Biochemist: How does a small protein cover a site where aromatic and aliphatic side chains lie among charged ones, without stranding those charges away from water? The target is Schistosoma NADPH--hemoprotein reductase, and the binder is a 73-residue minibinder.

Target sequence: MHVYFLVGKNGQMVLFFGCRHENEDFIYSDELKQACSTGLLEMFTAFSRDSPDGNKVYVQHKMLEMGNMVWKLLDECYAYIYVCGDAAGMVRDMQLCLIELVVQHSKLTREAATSYILNLRKQGRYRTDVWK

Starting binder: MSETDKRYLEVFAEAAEELGPDDAIGNAFRKIGERLEKGEPISPAAKMFLKLFAREPSPNARRIREILEEEEQ

In silico complex, binder last:
């Protein structure tokens, strides 16, 4: 299971959620599916059961596709961002994709974009976790 | 305000205080709580956050899981 969860200072919430199957994870309930279908929730999903090695890229890919929105949340809405993966290597890869998003949308060099993301942690705006 | 809402607010306040004023998860709890105090229902995105947090072994995570499970009954 892999998550990017963003909370803007005005209460905007955006979730990027990756799991094996649409109906098998305890987190992706019928309530959330219905909210997605009605547009009440800004949620983006990736289901990875049948993809051998690219599955973990799927949630990152969804985030990068919505990169302009994510960047505006970070830069204009001062969003908090929570990143969670099923292993430390996955969380590191998810952070690298977040840095790439900043490179693509902010005109920063990769070094400056890396510093931007690491400064979010110092500001208490960025937290990572590994699900046990 | 329902009894379920009061239970959520209590655990949100305790979790946020334990995490501190500059913690992103703590701030999420404060914002969800503020909206709930205004009479707004917990949004689907906020509910997903609570379900994720409920996976932790901490006492506050277990309290949130209990409330979530009772709502499904």

Structural biologist: Every structure and change in binding here is computed, not measured. Each design is compared with the best so far, the template. The first template is the starting binder, which has no reliable placement on the target.

Biochemist: Tell me whether N27V, K47H and F49V together affect binding.

Structural biologist: They seem to: predicted binding weakens. Helix 2 loses an amide, and helix 3 a lysine and a phenyl ring. Neither binder docks convincingly, so contacts cannot explain why.

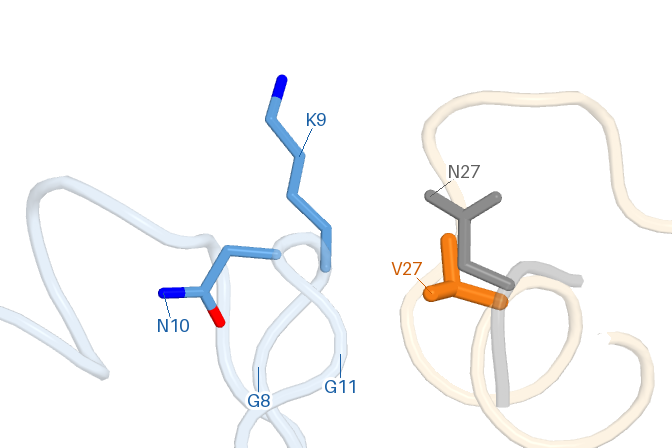
N27V near target Lys9 and Asn10, with the old binder overlaid on the new pose, the old side chain gray, the new orange and target residues blue. Dashes in these pictures mark polar contacts in a single prediction; the text counts only contacts that most of the models share.

Biochemist: Does the design with A46K, M48T and R55D gain or lose affinity?

Structural biologist: It loses predicted affinity. These edits add a lysine, shorten a hydrophobic side chain and reverse a charge, all on helix 3. The pose remains too uncertain to suggest a cause.

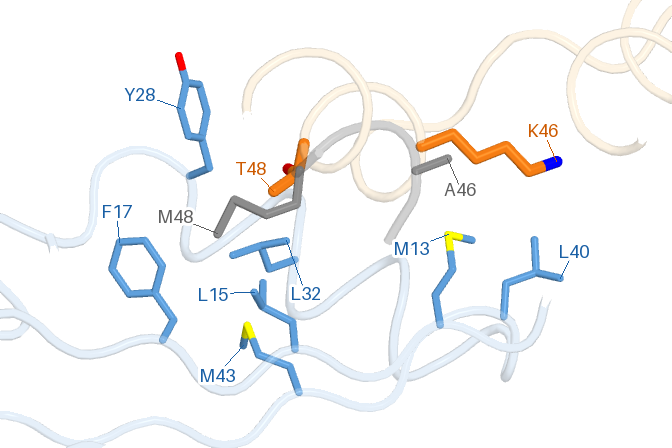
M48T and A46K with target Leu15, Phe17, Tyr28 and Met43.

Biochemist: Is it correct that K31V, A46S and L52K together outperform the template?

Structural biologist: No, the design is predicted to underperform. Helix 2 loses a lysine and helix 3 gains one, along with a serine, but there is no dependable interface to interpret.

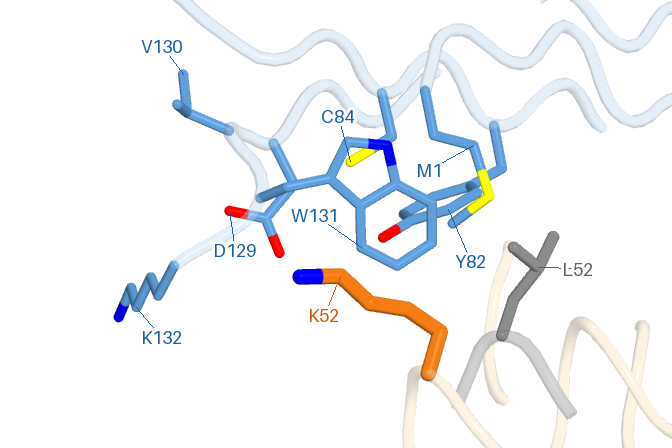
L52K with target Met1, Cys84 and Trp131.

Biochemist: True or false: N27Q strengthens binding.

Structural biologist: False; modelled binding gets weaker. The helix 2 amide reaches one methylene farther, with no identifiable partner. The starting binder remains the template.

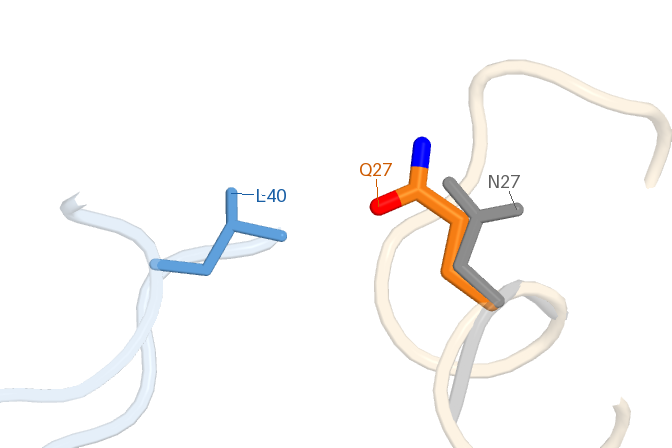
N27Q near target Leu40, with the old binder overlaid on the new pose.

Biochemist: Following N27Q, L52K and E56K, how does the binder compare?

Structural biologist: It is predicted to bind far better and becomes the template, now with a defined pose. Gln27 rests against target Tyr80. Lys52 on helix 3 touches target Met1, Cys84 and Trp131, hydrogen bonding to the Met1 and Trp131 backbones. In the following loop, Lys56 lies against target Trp131 and forms a salt bridge with target Asp129, despite the target's positive Arg127 nearby.

Reversing the charge at 56 may remove a repulsion, but that edit never appears alone, so the credit belongs to the combination.

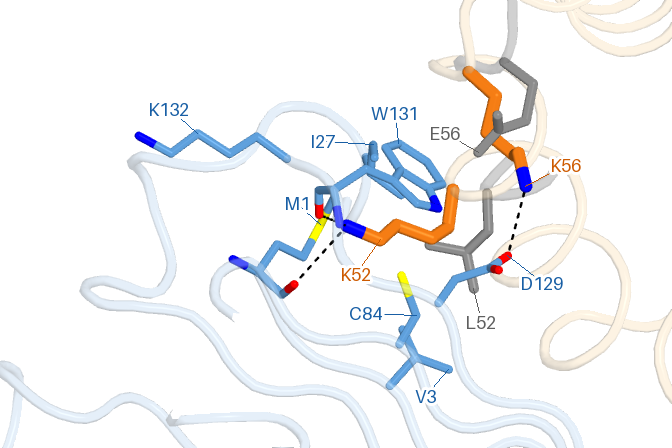
L52K and E56K with target Met1, Asp129 and Trp131.

Biochemist: Tell me whether R55E affects binding.

Structural biologist: It seems to: predicted binding weakens sharply. In the template, Arg55 on helix 3 pairs with target Asp25, contacts target Ile27 and Trp131, and hydrogen bonds to the backbone of target Lys132. With glutamate the pose becomes uncertain, plausibly because a shorter, negative side chain cannot replace those interactions.

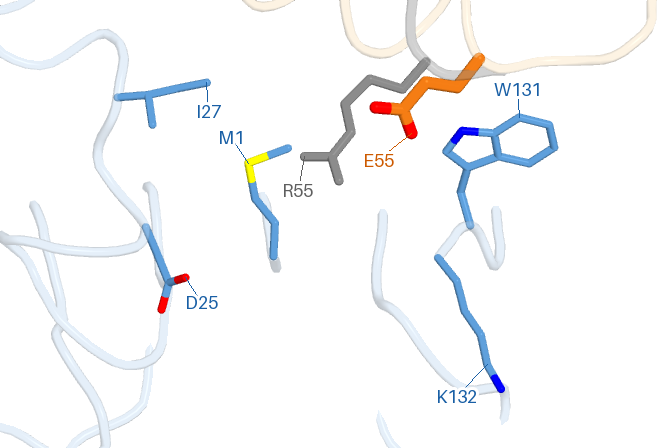
R55E with target Asp25, Trp131 and Lys132.

Biochemist: Explain whether the design with Q27L, F53Y and K56E gains or loses affinity.

Structural biologist: It loses much of its predicted affinity, along with a clear pose. Gln27 no longer offers its amide near target Tyr80, and Phe53, which only grazes target Trp131, acquires a hydroxyl. Returning an acid to the neighbourhood of target Asp129 is a plausible cause, though not isolated.

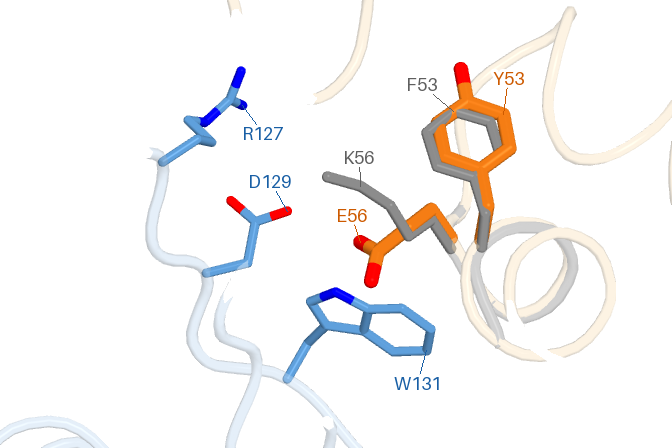
K56E and F53Y overlaid on the template's pose, with target Arg127, Asp129 and Trp131.

Biochemist: Is it correct that I25L outperforms the template?

Structural biologist: Yes, by a wide predicted margin, and the edit is carried forward. Both isomers, on helix 2, sit against target Tyr82 and Arg127. The differences lie elsewhere: binder Ala24 gains contact with target Arg125, and binder Ile32 with target Phe5, while the binder loses the Arg55 hydrogen bond and the Lys56 salt bridge. Moving the side chain's branch away from the backbone may let helix 2 settle more snugly, and leucine generally suits helices better.

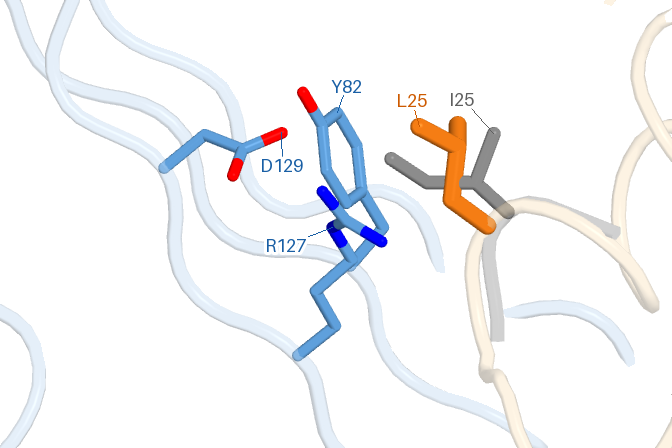
I25L with target Tyr82, Arg127 and Asp129.

Biochemist: True or false: M48T strengthens binding.

Structural biologist: False; predicted binding is essentially unchanged. Met48 on helix 3 reaches target Leu15, Phe17, Ile27, Tyr28 and Met43. The shorter threonine misses Ile27 and Tyr28, suggesting that covering the rest of this hydrophobic patch suffices. The template keeps methionine.

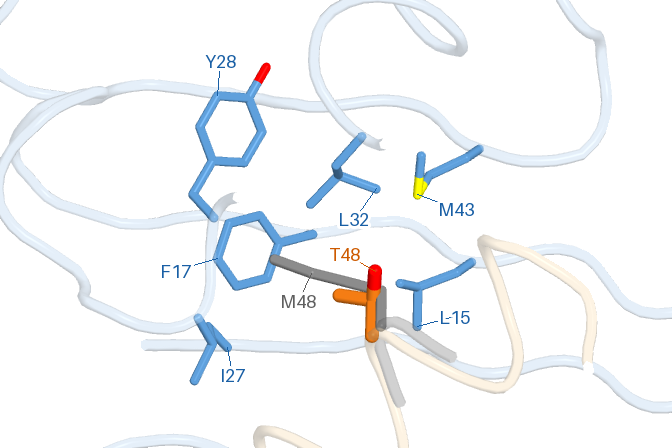
M48T with target Leu15, Phe17, Ile27, Tyr28 and Met43.

Biochemist: Following D22S, L25S and R35S, how does the binder compare?

Structural biologist: It is expected to bind far worse, with no settled pose. The binder's loop residue Asp22 only brushes the target, but Leu25 covers target Tyr82 and Arg127, and Arg35 on helix 2 hydrogen bonds to the backbone of target Gly11. Small, polar serines probably leave those surfaces uncovered, though their effects cannot be separated.

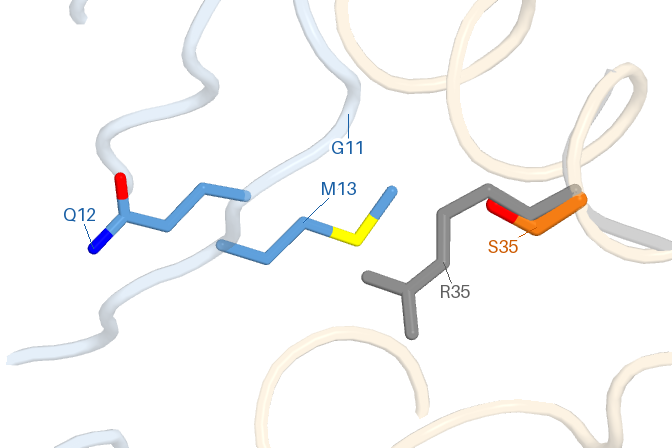
R35S overlaid on the template's pose, with target Gly11, Gln12 and Met13.

Biochemist: Tell me whether L19K, R35E and K52S affect binding.

Structural biologist: They seem to: computed binding drops steeply, and placement becomes unreliable. Leu19 on helix 1 just reaches target Arg127, so lysine there could be repelled. Glu35 cannot donate arginine's hydrogen bond, and Ser52 lacks the long chain that lies across target Met1, Val3 and Trp131. Any of these may contribute.

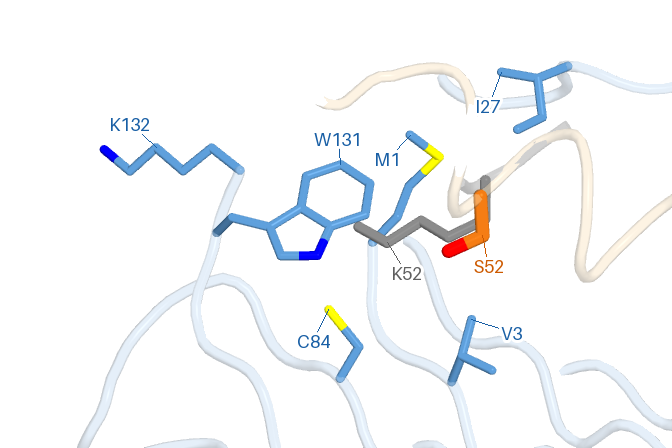
K52S overlaid on the template's pose, with target Met1, Val3 and Trp131.

Biochemist: Does the design with I32L, F49I and K56F gain or lose affinity?

Structural biologist: It is predicted to lose a great deal, and no longer docks convincingly. In the template, Ile32 meets target Phe5 and Met13, Phe49 meets target Phe5 and Tyr82, and Lys56 meets target Trp131. Reshaping two neighbours of target Phe5 at once may spoil a close fit.

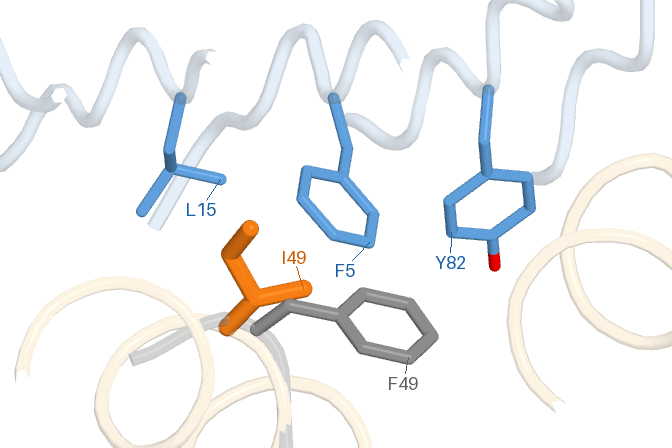
F49I overlaid on the template's pose, with target Phe5, Leu15 and Tyr82.

Biochemist: Is it correct that F12L, L25I and K56R together outperform the template?

Structural biologist: No, the design falls far short in the prediction, although it keeps a pose. Position 12 on helix 1 has no consistent target contact either way. Arg56 forms a salt bridge with target Asp129 and binder Arg55 regains its hydrogen bond, but helix 2 loses packing against target Arg125, Phe5 and Gly11. This largely reverses the I25L changes, suggesting that the seating of helix 2 outweighs those polar contacts.

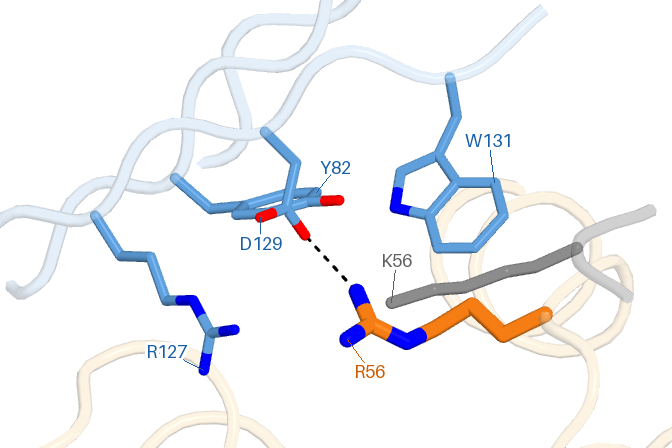
K56R with target Arg127, Asp129 and Trp131.

Biochemist: True or false: F49Y strengthens binding.

Structural biologist: False; predicted binding gets much weaker. Phe49 on helix 3 nestles against target Phe5 and Tyr82, and one added hydroxyl leaves the pose undefined. I infer that this aromatic cluster lacks either room or a hydrogen-bond partner for it.

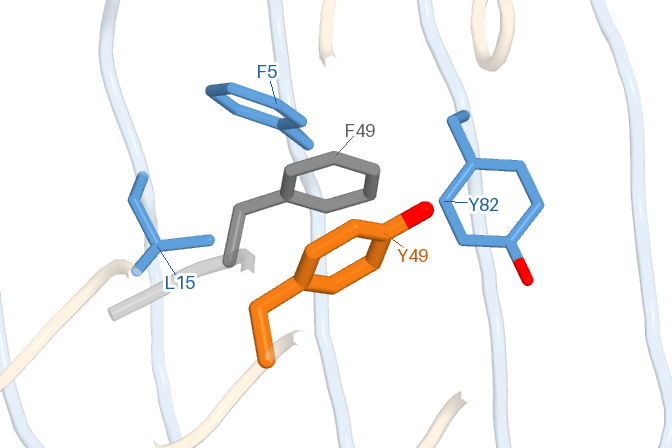
F49Y with target Phe5, Leu15 and Tyr82.

Biochemist: Following D23G, A45V and F53V, how does the binder compare?

Structural biologist: Modelled binding is far worse, without a trustworthy pose. Glycine removes the salt bridge from binder Asp23 to target Arg127 and may loosen that loop. Valine may crowd the spot where Ala45 on helix 3 meets target Met13 and Glu42. Binder Phe53 has little contact to lose, but its edit cannot be ruled out.

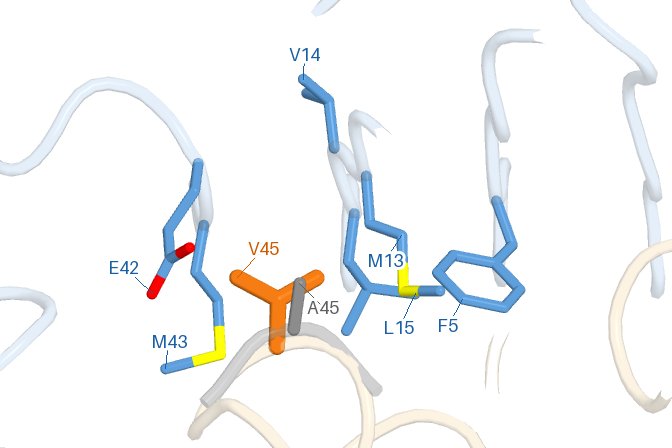
A45V overlaid on the template's pose, with target Met13 and Glu42.

Biochemist: Tell me whether K51Y affects binding.

Structural biologist: It doesn't appear to in the prediction. Lys51 on helix 3 lies along target Ile27, Tyr28 and Leu32, and tyrosine retains the latter two. Either a ring or lysine's methylenes apparently supplies enough nonpolar surface. The template stays.

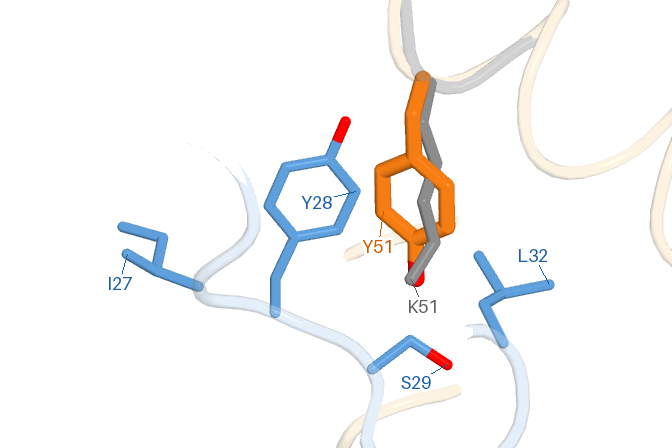
K51Y with target Ile27, Tyr28 and Leu32.

Biochemist: Explain whether the design with R35F, K52I and F53I gains or loses affinity.

Structural biologist: Neither; predicted affinity is conserved, and the edits are not kept. Positions 35 and 52 lose their hydrogen bonds to the target backbone, but Phe35 adds contact with target Met13, Ile52 with target Phe17 and Ile27, and Ile53 with target Tyr82. Elsewhere, binder Lys56 regains its salt bridge and Ile32 leaves target Phe5. New packing may offset the losses, so those hydrogen bonds look replaceable.

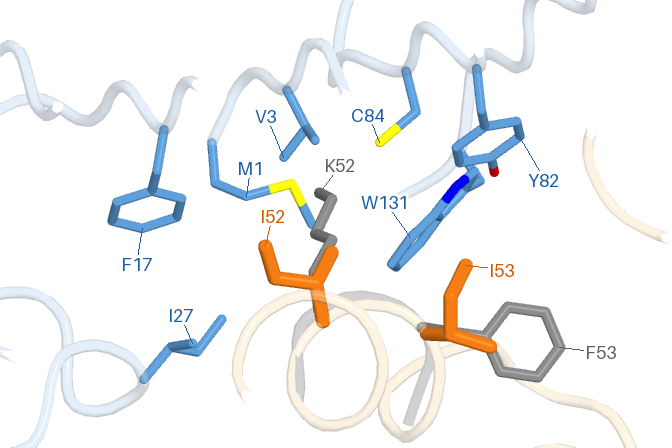
K52I and F53I with target Phe17, Ile27, Tyr82 and Trp131.

Biochemist: Is it correct that L19F, Q27R and A28F together outperform the template?

Structural biologist: No, predicted binding is much poorer and the pose is unresolved. All three side chains grow. Ala28 on helix 2 sits directly against target Phe5, where a phenyl ring may not fit, though Arg27 near target Tyr80 or Phe19 near target Arg127 could also interfere.

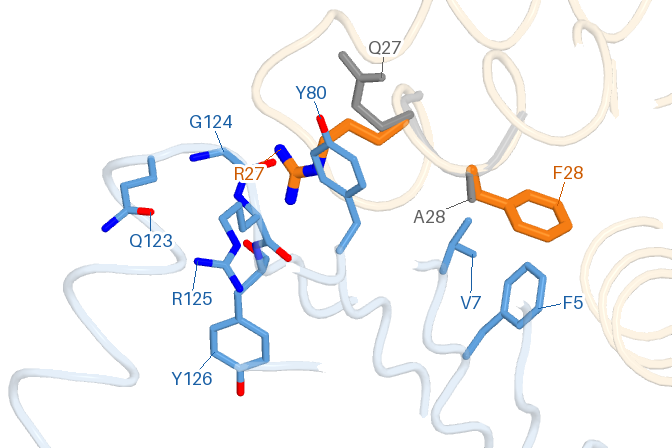
Q27R and A28F overlaid on the template's pose, with target Phe5, Val7 and Tyr80.

Biochemist: Which design is best overall?

Structural biologist: The one carrying I25L, N27Q, L52K and E56K. It is predicted to bind far better than the start, through a confidently modelled interface built mainly from helices 2 and 3.

Final binder: MSETDKRYLEVFAEAAEELGPDDALGQAFRKIGERLEKGEPISPAAKMFLKKFARKPSPNARRIREILEEEEQ

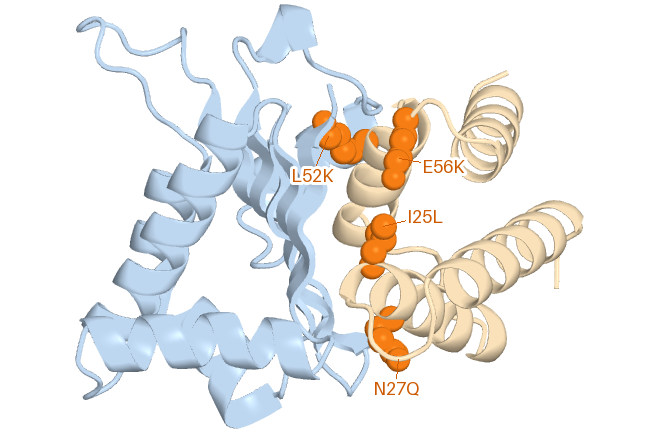
The final complex, with the target pale blue, the binder pale orange and the side chains from I25L, N27Q, L52K and E56K as orange spheres.

Biochemist: What does this target want from a binder?

Structural biologist: The predictions favor closely fitted nonpolar side chains over target Phe5 and Tyr82. Single edits support binder Leu25 over isoleucine and Phe49 over tyrosine, with Ala28 and Ile32 completing that surface. Around it, they favor Arg55 beside target Trp131. Evidence from combined edits also points to a small residue at binder position 45, Gln27 against target Tyr80, Asp23 opposite target Arg127, and Lys56 near target Trp131.

There is more freedom at binder positions 48 and 51, which accept threonine and tyrosine respectively, and at 35, 52 and 53, which tolerate sizeable hydrophobic replacements together. The predictions argue against glutamate at 55 and an added hydroxyl at 49 and, less certainly, against an acid at 56, serine at the packing positions, or extra bulk where alanine meets the target.